Scientist: The target is a DUF2283 domain-containing protein from Planctomicrobium piriforme: MNFDRASGQMVANDIDGNEYILDWVETIRQDDHPGKLLKASSIVIFRDSMGRVIGVELIEPDVFALCESGRTIYFTSGDNPSAWM

The starting design is a 93-residue minibinder: SANRAVVMAPTKQKDKDNPDKLEKFLAIDVAGGLFVGEVISEDDPPVVRLDNGLDELVSALRSVGVEVELLSDTDDESVYRFTANGVTITLRQ

Computed backbone of the complex, before any changes:
Amino acid sequence: MNFDRASGQMVANDIDGNEYILDWVETIRQDDHPGKLLKASSIVIFRDSMGRVIGVELIEPDVFALCESGRTIYFTSGDNPSAWM
Amino acid sequence: SANRAVVMAPTKQKDKDNPDKLEKFLAIDVAGGLFVGEVISEDDPPVVRLDNGLDELVSALRSVGVEVELLSDTDDESVYRFTANGVTITLRQ
Repeated sequence: MNFDRASGQMVANDIDGNEYILDWVETIRQDDHPGKLLKASSIVIFRDSMGRVIGVELIEPDVFALCESGRTIYFTSGDNPSAWM
Repeated sequence: SANRAVVMAPTKQKDKDNPDKLEKFLAIDVAGGLFVGEVISEDDPPVVRLDNGLDELVSALRSVGVEVELLSDTDDESVYRFTANGVTITLRQ
């Protein structure tokens, strides 16, 4: 059963100065089978300003990549989810 | 309409059990629900394993007009396949 634990809003900019305001949630993935409860894992899911789910990869604590385009974005303010990624 | 009704986002995050390896996931947003599965094969079509919620995902996909084919339903495993936004995905739980 999946459930959300942490959430926040990240503001990041790319090298061209474009601003990205991304909502994120830490979703806990928990296998319903008893033998996998100790393997519960979290995944951070991002949504863009239009509410669309997007893929974002952590590169370094303040550096992320948008998975579809490969574009690098840099954390500038808000809630940084890197500790949960 | 099917294009906007299903949003799929590949993503990568470190595996807690093997932190040297990035694991690939697919997030699927459909009918107001968020579903997350692990990409366990990148063959064509890719295979995505859900730890839970497969029946709910299939119902959500069908509710927005996506055809979902049952491929296998055994005591150990259920397997479905769907196509949305020009992409075919095999779902497994």

How does it sit?

Colleague: The binder's first strand runs along target residues Val53 to Glu57 and reaches Val44. Its second and third strands cover target Ile43 and Ile45, while binder Asp29 and Asp51 pair with target Arg47 and Arg29, respectively. All structures and outcomes here are model predictions, so experiments could show something different.

Scientist: Binder Ala9, in the first strand, rests against target Val53 and Ile54. Is alanine 9 to glutamine better or worse?

Colleague: Far worse, with no reliable bound pose predicted. A long polar side chain probably doesn't fit against that hydrophobic stretch.

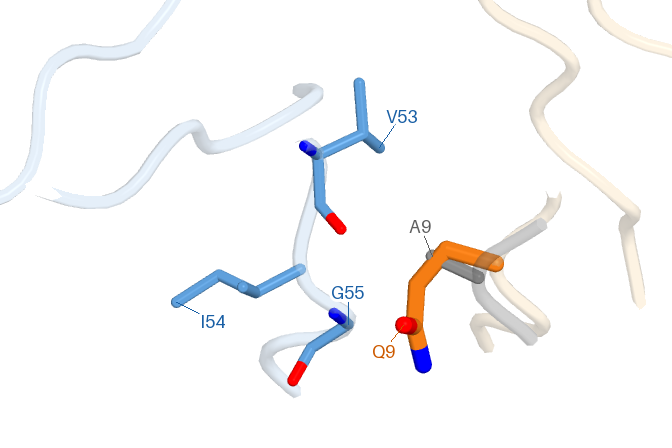
Alanine 9 to glutamine near target Val53, Ile54 and Gly55, with the old side chain gray, the new one orange and target residues blue. Each close-up shows one of several predicted models, with close polar atoms joined by dashes; the text follows the consensus of the predictions, so the two can differ.

Scientist: Binder Pro10 grazes target Gly55 and Cys67, Thr11 hydrogen-bonds to the target's Val56 backbone, and loop residue Lys16 brushes target Ser42. Do proline 10 to threonine, threonine 11 to glutamate and lysine 16 to alanine together affect binding?

Colleague: Yes, predicted binding weakens greatly, and no dependable pose emerges. Losing the threonine's bond may contribute, but the three effects can't be separated.

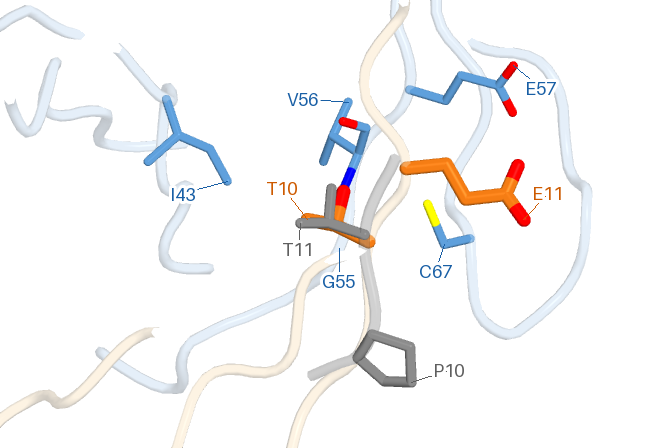
Proline 10 to threonine and threonine 11 to glutamate, overlaid on the earlier pose near target Gly55, Val56 and Glu57.

Scientist: Binder Asp29, in the second strand, has that salt bridge to target Arg47 and touches target Val53. Would aspartate 29 to methionine gain or lose affinity?

Colleague: It is expected to lose a great deal, and its placement is uncertain. Methionine has no charge to offer the arginine, which is the likely cost.

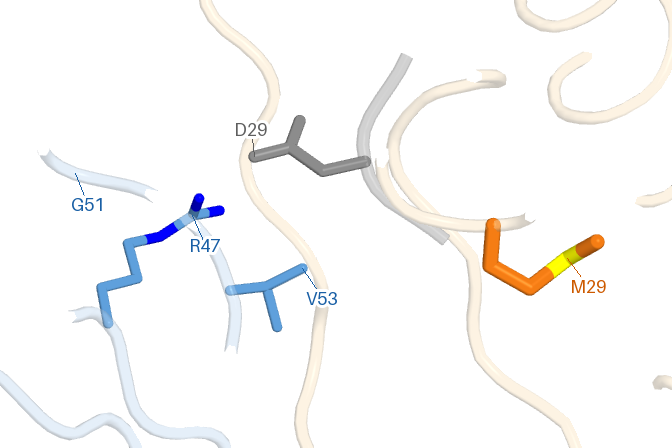
Aspartate 29 to methionine, overlaid on the earlier pose near target Arg47 and Val53.

Scientist: Binder Gln13, in the first strand, hydrogen-bonds to the target's Val44 backbone and lies against its Ile43 and Met85. Should glutamine 13 to phenylalanine bind worse?

Colleague: Yes, far worse in the prediction, with no convincing pose. The bulky ring presumably cannot replace an amide that bonds to backbone.

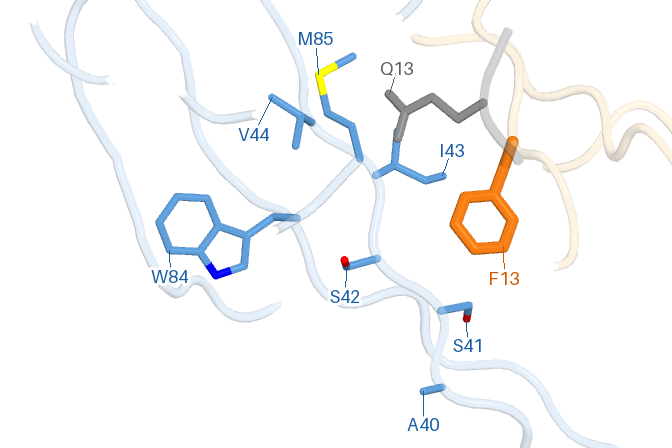
Glutamine 13 to phenylalanine near target Ile43, Val44 and Met85.

Scientist: Pro10 only skims target Gly55 and Cys67. Is proline 10 to valine, by itself, better or worse?

Colleague: Better; predicted binding improves, and this becomes the working design. Valine makes the same faint contacts, and binder Asn52 loses a hydrogen bond to the target's Gln30 backbone, so contacts don't explain it. Valine may simply suit a strand better than proline does.

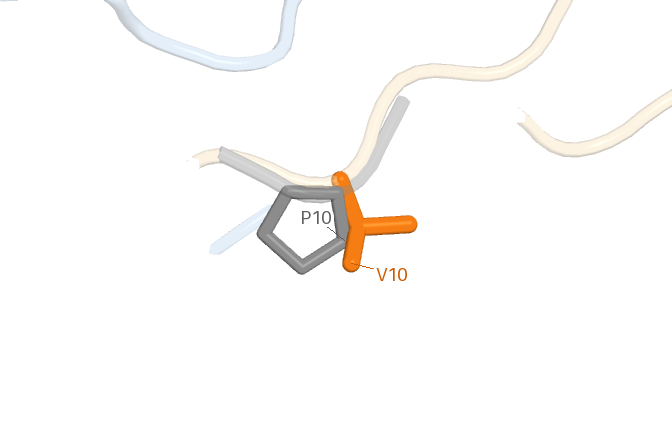
Proline 10 to valine in the binder.

Scientist: Binder Leu22, in the second strand, just reaches target Glu57. Does leucine 22 to phenylalanine do anything?

Colleague: Yes, it weakens predicted binding. The ring also hardly touches Glu57. Binder Lys12 trades packing on that glutamate for a salt bridge, and binder Lys16 loses the working design's hydrogen bond to the target's Trp84 backbone. The cause is unclear.

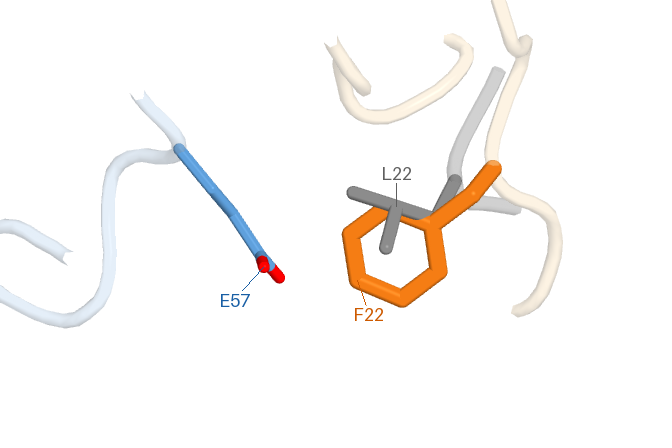
Leucine 22 to phenylalanine near target Glu57.

Scientist: Besides Leu22, take two binder loop residues: Asp51 pairs with target Arg29 and touches Gln30 and Asp31, while Asn52 rests on target Met1. Would leucine 22 to tyrosine, aspartate 51 to asparagine and asparagine 52 to serine gain or lose affinity?

Colleague: Likely neither; predicted affinity holds, and the working design stays. Tyr22 makes no lasting contact, Asn51 hydrogen-bonds to target Arg29, and Ser52 to the target's Met1 backbone. Lys12 and Lys16 change as in the previous mutant, so those shifts alone needn't be costly.

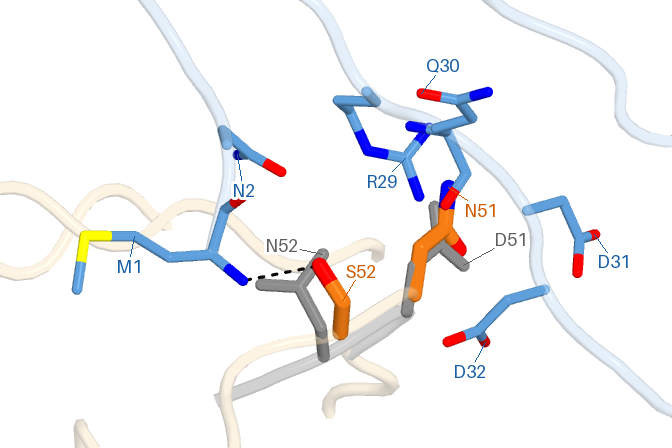
Aspartate 51 to asparagine and asparagine 52 to serine near target Met1, Arg29 and Asp31.

Scientist: Binder Met8, in the first strand, lightly touches target Val53. Should methionine 8 to lysine bind worse?

Colleague: Yes, much worse by prediction, with no settled pose. So faint a contact explains little, though a charge here might disturb the strand's packing.

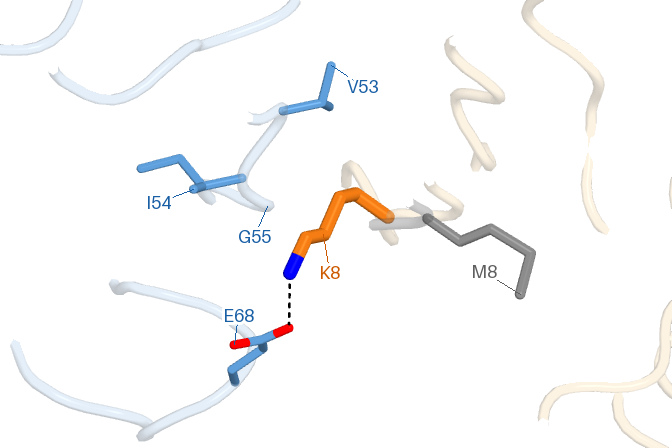
Methionine 8 to lysine near target Val53, Ile54 and Gly55.

Scientist: Binder Gly33, in the third strand, has no steady contact with the target. Is glycine 33 to valine better or worse?

Colleague: It is predicted to bind better, and joins Val10 in the working design. Valine makes no lasting contact either, but binder Asn52 regains its bond to target Gln30. Replacing flexible glycine may steady the sheet.

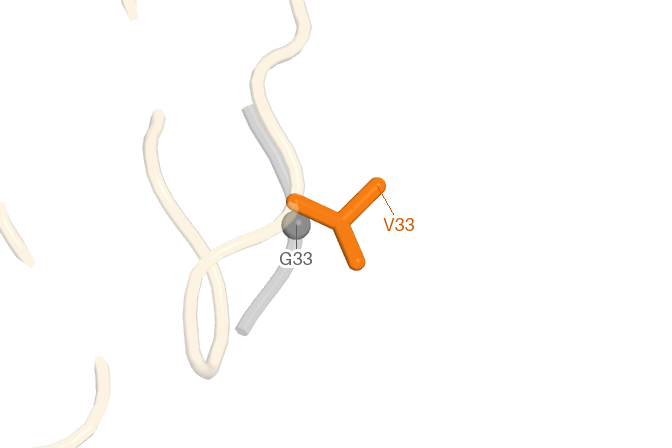
Glycine 33 to valine in the binder.

Scientist: Its neighbor Leu34 sits on target Ile45. Does leucine 34 to alanine matter?

Colleague: Yes, modelled binding weakens sharply. Alanine only grazes target Arg47. Binder Ala27 also loses contact with target Ile45, and binder Gln13 loses a bond to the target's Ser42 backbone. Leucine's bulk seems needed to cover this hydrophobic patch.

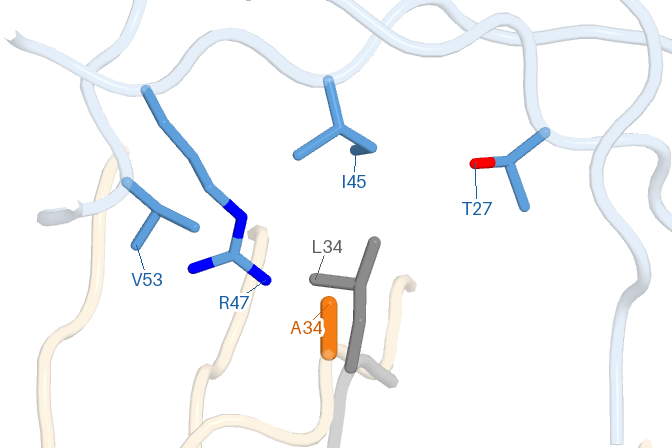
Leucine 34 to alanine near target Ile45, Arg47 and Val53.

Scientist: Back at binder Ala9, against target Val53 and Ile54, would alanine 9 to tryptophan gain or lose affinity?

Colleague: A large loss is expected, with no trustworthy pose. Polar glutamine and hydrophobic tryptophan both fare badly, which suggests a lack of room.

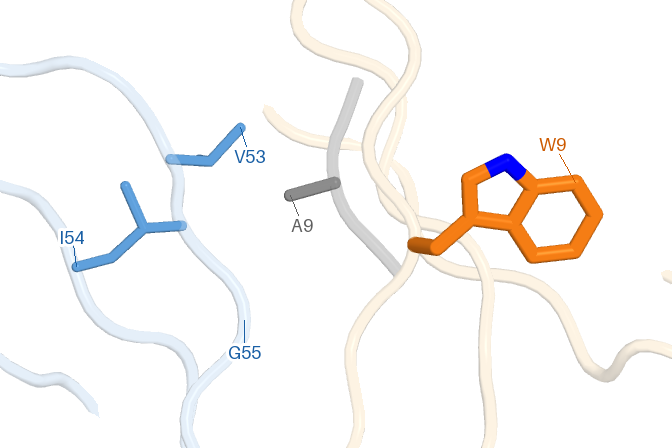
Alanine 9 to tryptophan, overlaid on the earlier pose near target Val53, Ile54 and Gly55.

Scientist: Binder Asn18 sits in a loop without steady target contact. Should asparagine 18 to aspartate bind worse?

Colleague: No, predicted binding is about the same, so it isn't kept. Aspartate also stays clear of the target, where its charge probably matters little.

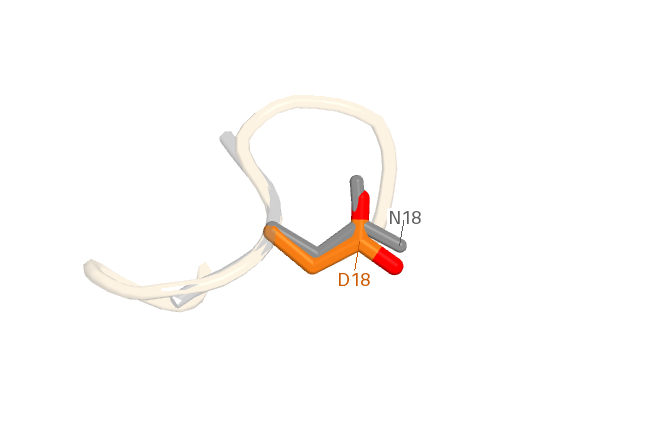
Asparagine 18 to aspartate in the binder.

Scientist: Binder Gln13 now bonds to the backbone of target Ser42 and Val44, Lys16 to that of target Trp84, and Asp29 pairs with target Arg47. Are glutamine 13 to arginine, lysine 16 to tyrosine and aspartate 29 to asparagine together better or worse?

Colleague: Far worse; predicted binding drops and no clear pose remains. Three polar contacts are put at risk together, so no single mutation can be blamed.

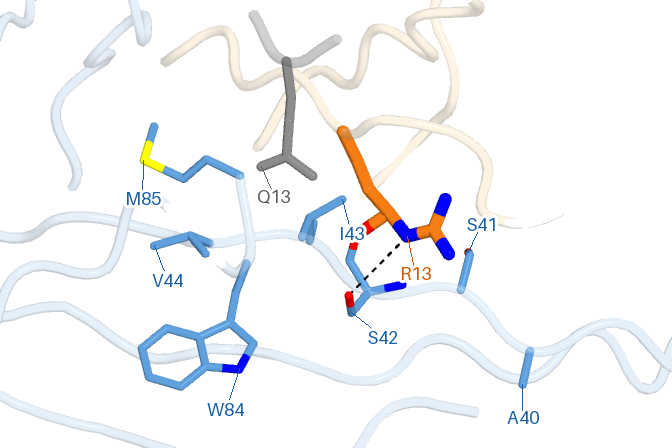
Glutamine 13 to arginine near target Ser42, Ile43 and Val44.

Scientist: Binder Thr11 lies against target Gly55 and hydrogen-bonds to the target's Val56 backbone. Does threonine 11 to isoleucine change anything?

Colleague: Yes, computed binding weakens. Isoleucine leans on target Ile43 instead, and binder Lys12 gains contact with target Cys67. The Val56 bond goes, as do Gln13's bond to target Ser42 and some second-strand packing. Threonine's hydroxyl may help hold the strand in place.

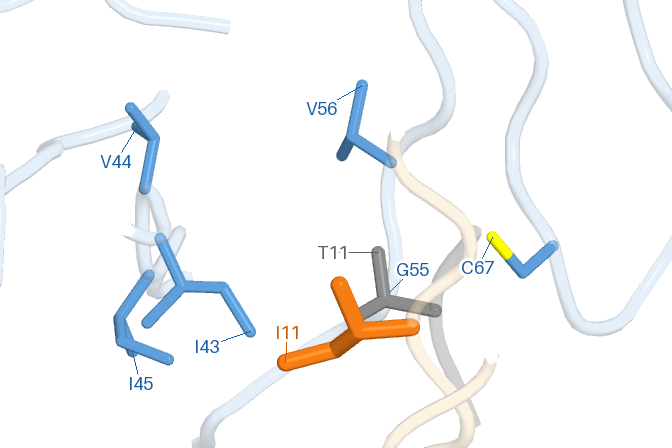
Threonine 11 to isoleucine near target Ile43, Gly55 and Val56.

Scientist: Binder Val7, in the first strand, touches target Val53. In the second, Glu23 has no steady contact and Ala27 touches target Ile45. Would valine 7 to asparagine, glutamate 23 to tryptophan and alanine 27 to leucine gain or lose affinity?

Colleague: A gain is predicted, and all three enter the working design. Asn7 rests on target Arg52 and hydrogen-bonds to the target's Val53 backbone, Leu27 spans target Ile45 and Val53, and Trp23 makes no lasting contact. Binder Val36 leaves target Ile43 and Ile45, and Asp51 loses its salt bridge. The new bond and fuller packing may outweigh that, but the credit can't be divided.

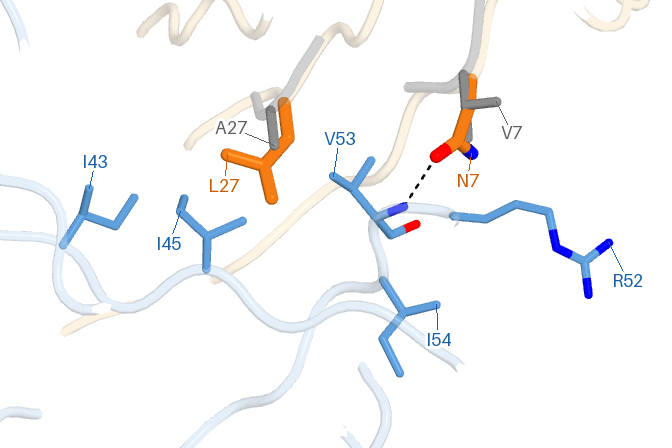
Alanine 27 to leucine and valine 7 to asparagine near target Ile45, Arg52 and Val53.

Scientist: Binder Lys12 lies against target Glu57 and Cys67, while Gln13 and Asp29 keep their backbone bonds and salt bridge. Should lysine 12 to arginine, glutamine 13 to asparagine and aspartate 29 to alanine bind worse?

Colleague: Yes, far worse as modelled, without a credible pose. Asparagine may be too short to reach the backbone, and alanine cannot pair with target Arg47, though neither is isolated here.

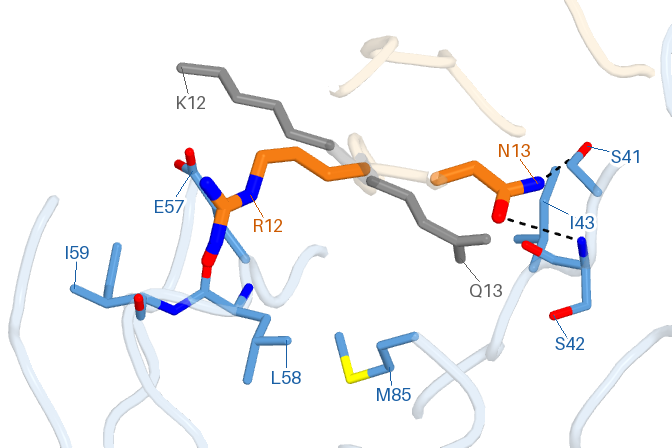
Glutamine 13 to asparagine and lysine 12 to arginine near target Ser42, Ile43 and Glu57.

Scientist: Binder Gln13 bonds to target Ser42 and Val44, Leu22 grazes target Glu57, and Leu27 covers target Ile45 and Val53. Are glutamine 13 to isoleucine, leucine 22 to lysine and leucine 27 to asparagine better or worse?

Colleague: Much worse, by prediction. Lys22 gains a salt bridge to target Glu57, but Ile13 only packs on target Ile43, Asn27 merely brushes the hydrophobic patch, and binder Thr11 loses its bond to target Val56. One charge pair apparently can't offset those losses.

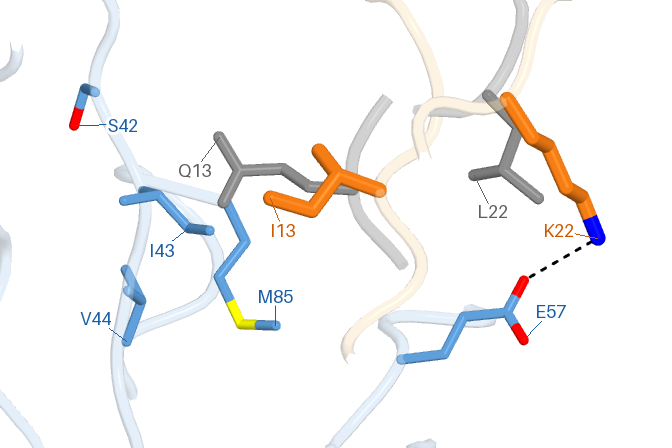
Glutamine 13 to isoleucine and leucine 22 to lysine near target Ile43, Val44 and Glu57.

Scientist: Binder Lys14, in the first strand, hardly reaches target Met85. Does lysine 14 to arginine do anything?

Colleague: Not really; it is predicted to be neutral and isn't carried forward. Arginine keeps the charge and makes no steady contact, so little seems at stake.

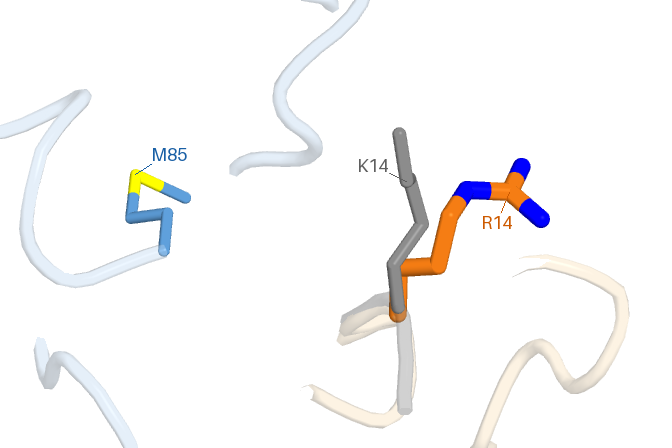
Lysine 14 to arginine near target Met85.

Scientist: With binder Leu27 nestled against target Ile45 and Val53, would leucine 27 to lysine gain or lose affinity?

Colleague: It is expected to lose heavily, with no reliable pose. Burying a charge among those hydrophobic side chains is probably too costly.

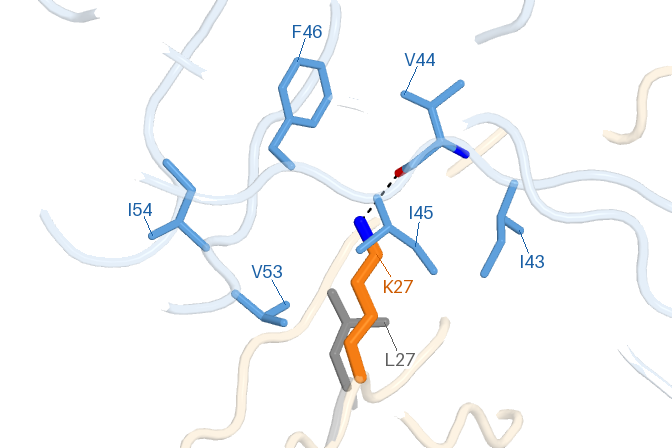
Leucine 27 to lysine near target Ile43, Ile45 and Val53.

Scientist: Which design is best overall?

Colleague: The one with Asn7, Val10, Trp23, Leu27 and Val33, which has a confidently modelled interface and is predicted to bind far better than the start: SANRAVNMAVTKQKDKDNPDKLWKFLLIDVAGVLFVGEVISEDDPPVVRLDNGLDELVSALRSVGVEVELLSDTDDESVYRFTANGVTITLRQ

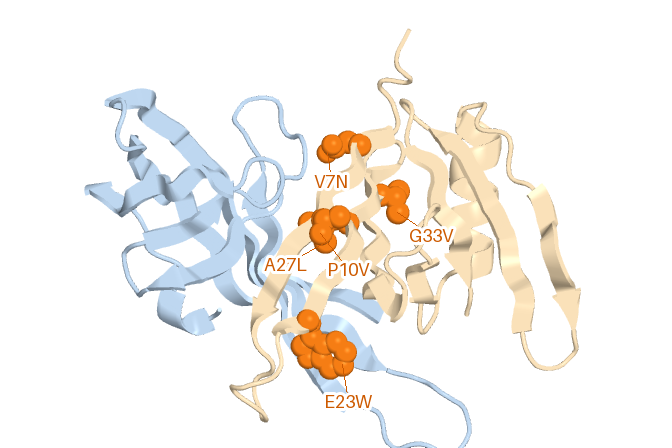
The final complex, with the target pale blue, the binder pale orange and side chains that differ from the start as orange spheres.

Scientist: So what does this target want from a binder?

Colleague: The predictions favor a first strand that fits closely and bonds to the target's backbone: small alanine at 9, threonine at 11 for target Val56, and glutamine at 13 for target Ser42 and Val44. Asparagine at 7 adds a bond to target Val53, though it appears only alongside other mutations.

They also favor leucines at binder positions 27 and 34 over the target's hydrophobic patch around Ile45, and aspartate at 29 facing target Arg47. Valines at binder positions 10 and 33 help with little or no contact, perhaps by supporting the strands.

They disfavor bulk at binder position 9, lysine at 8 or 27, phenylalanine at 22, trimming Leu34, and giving up the polar contacts of Thr11, Gln13 or Asp29.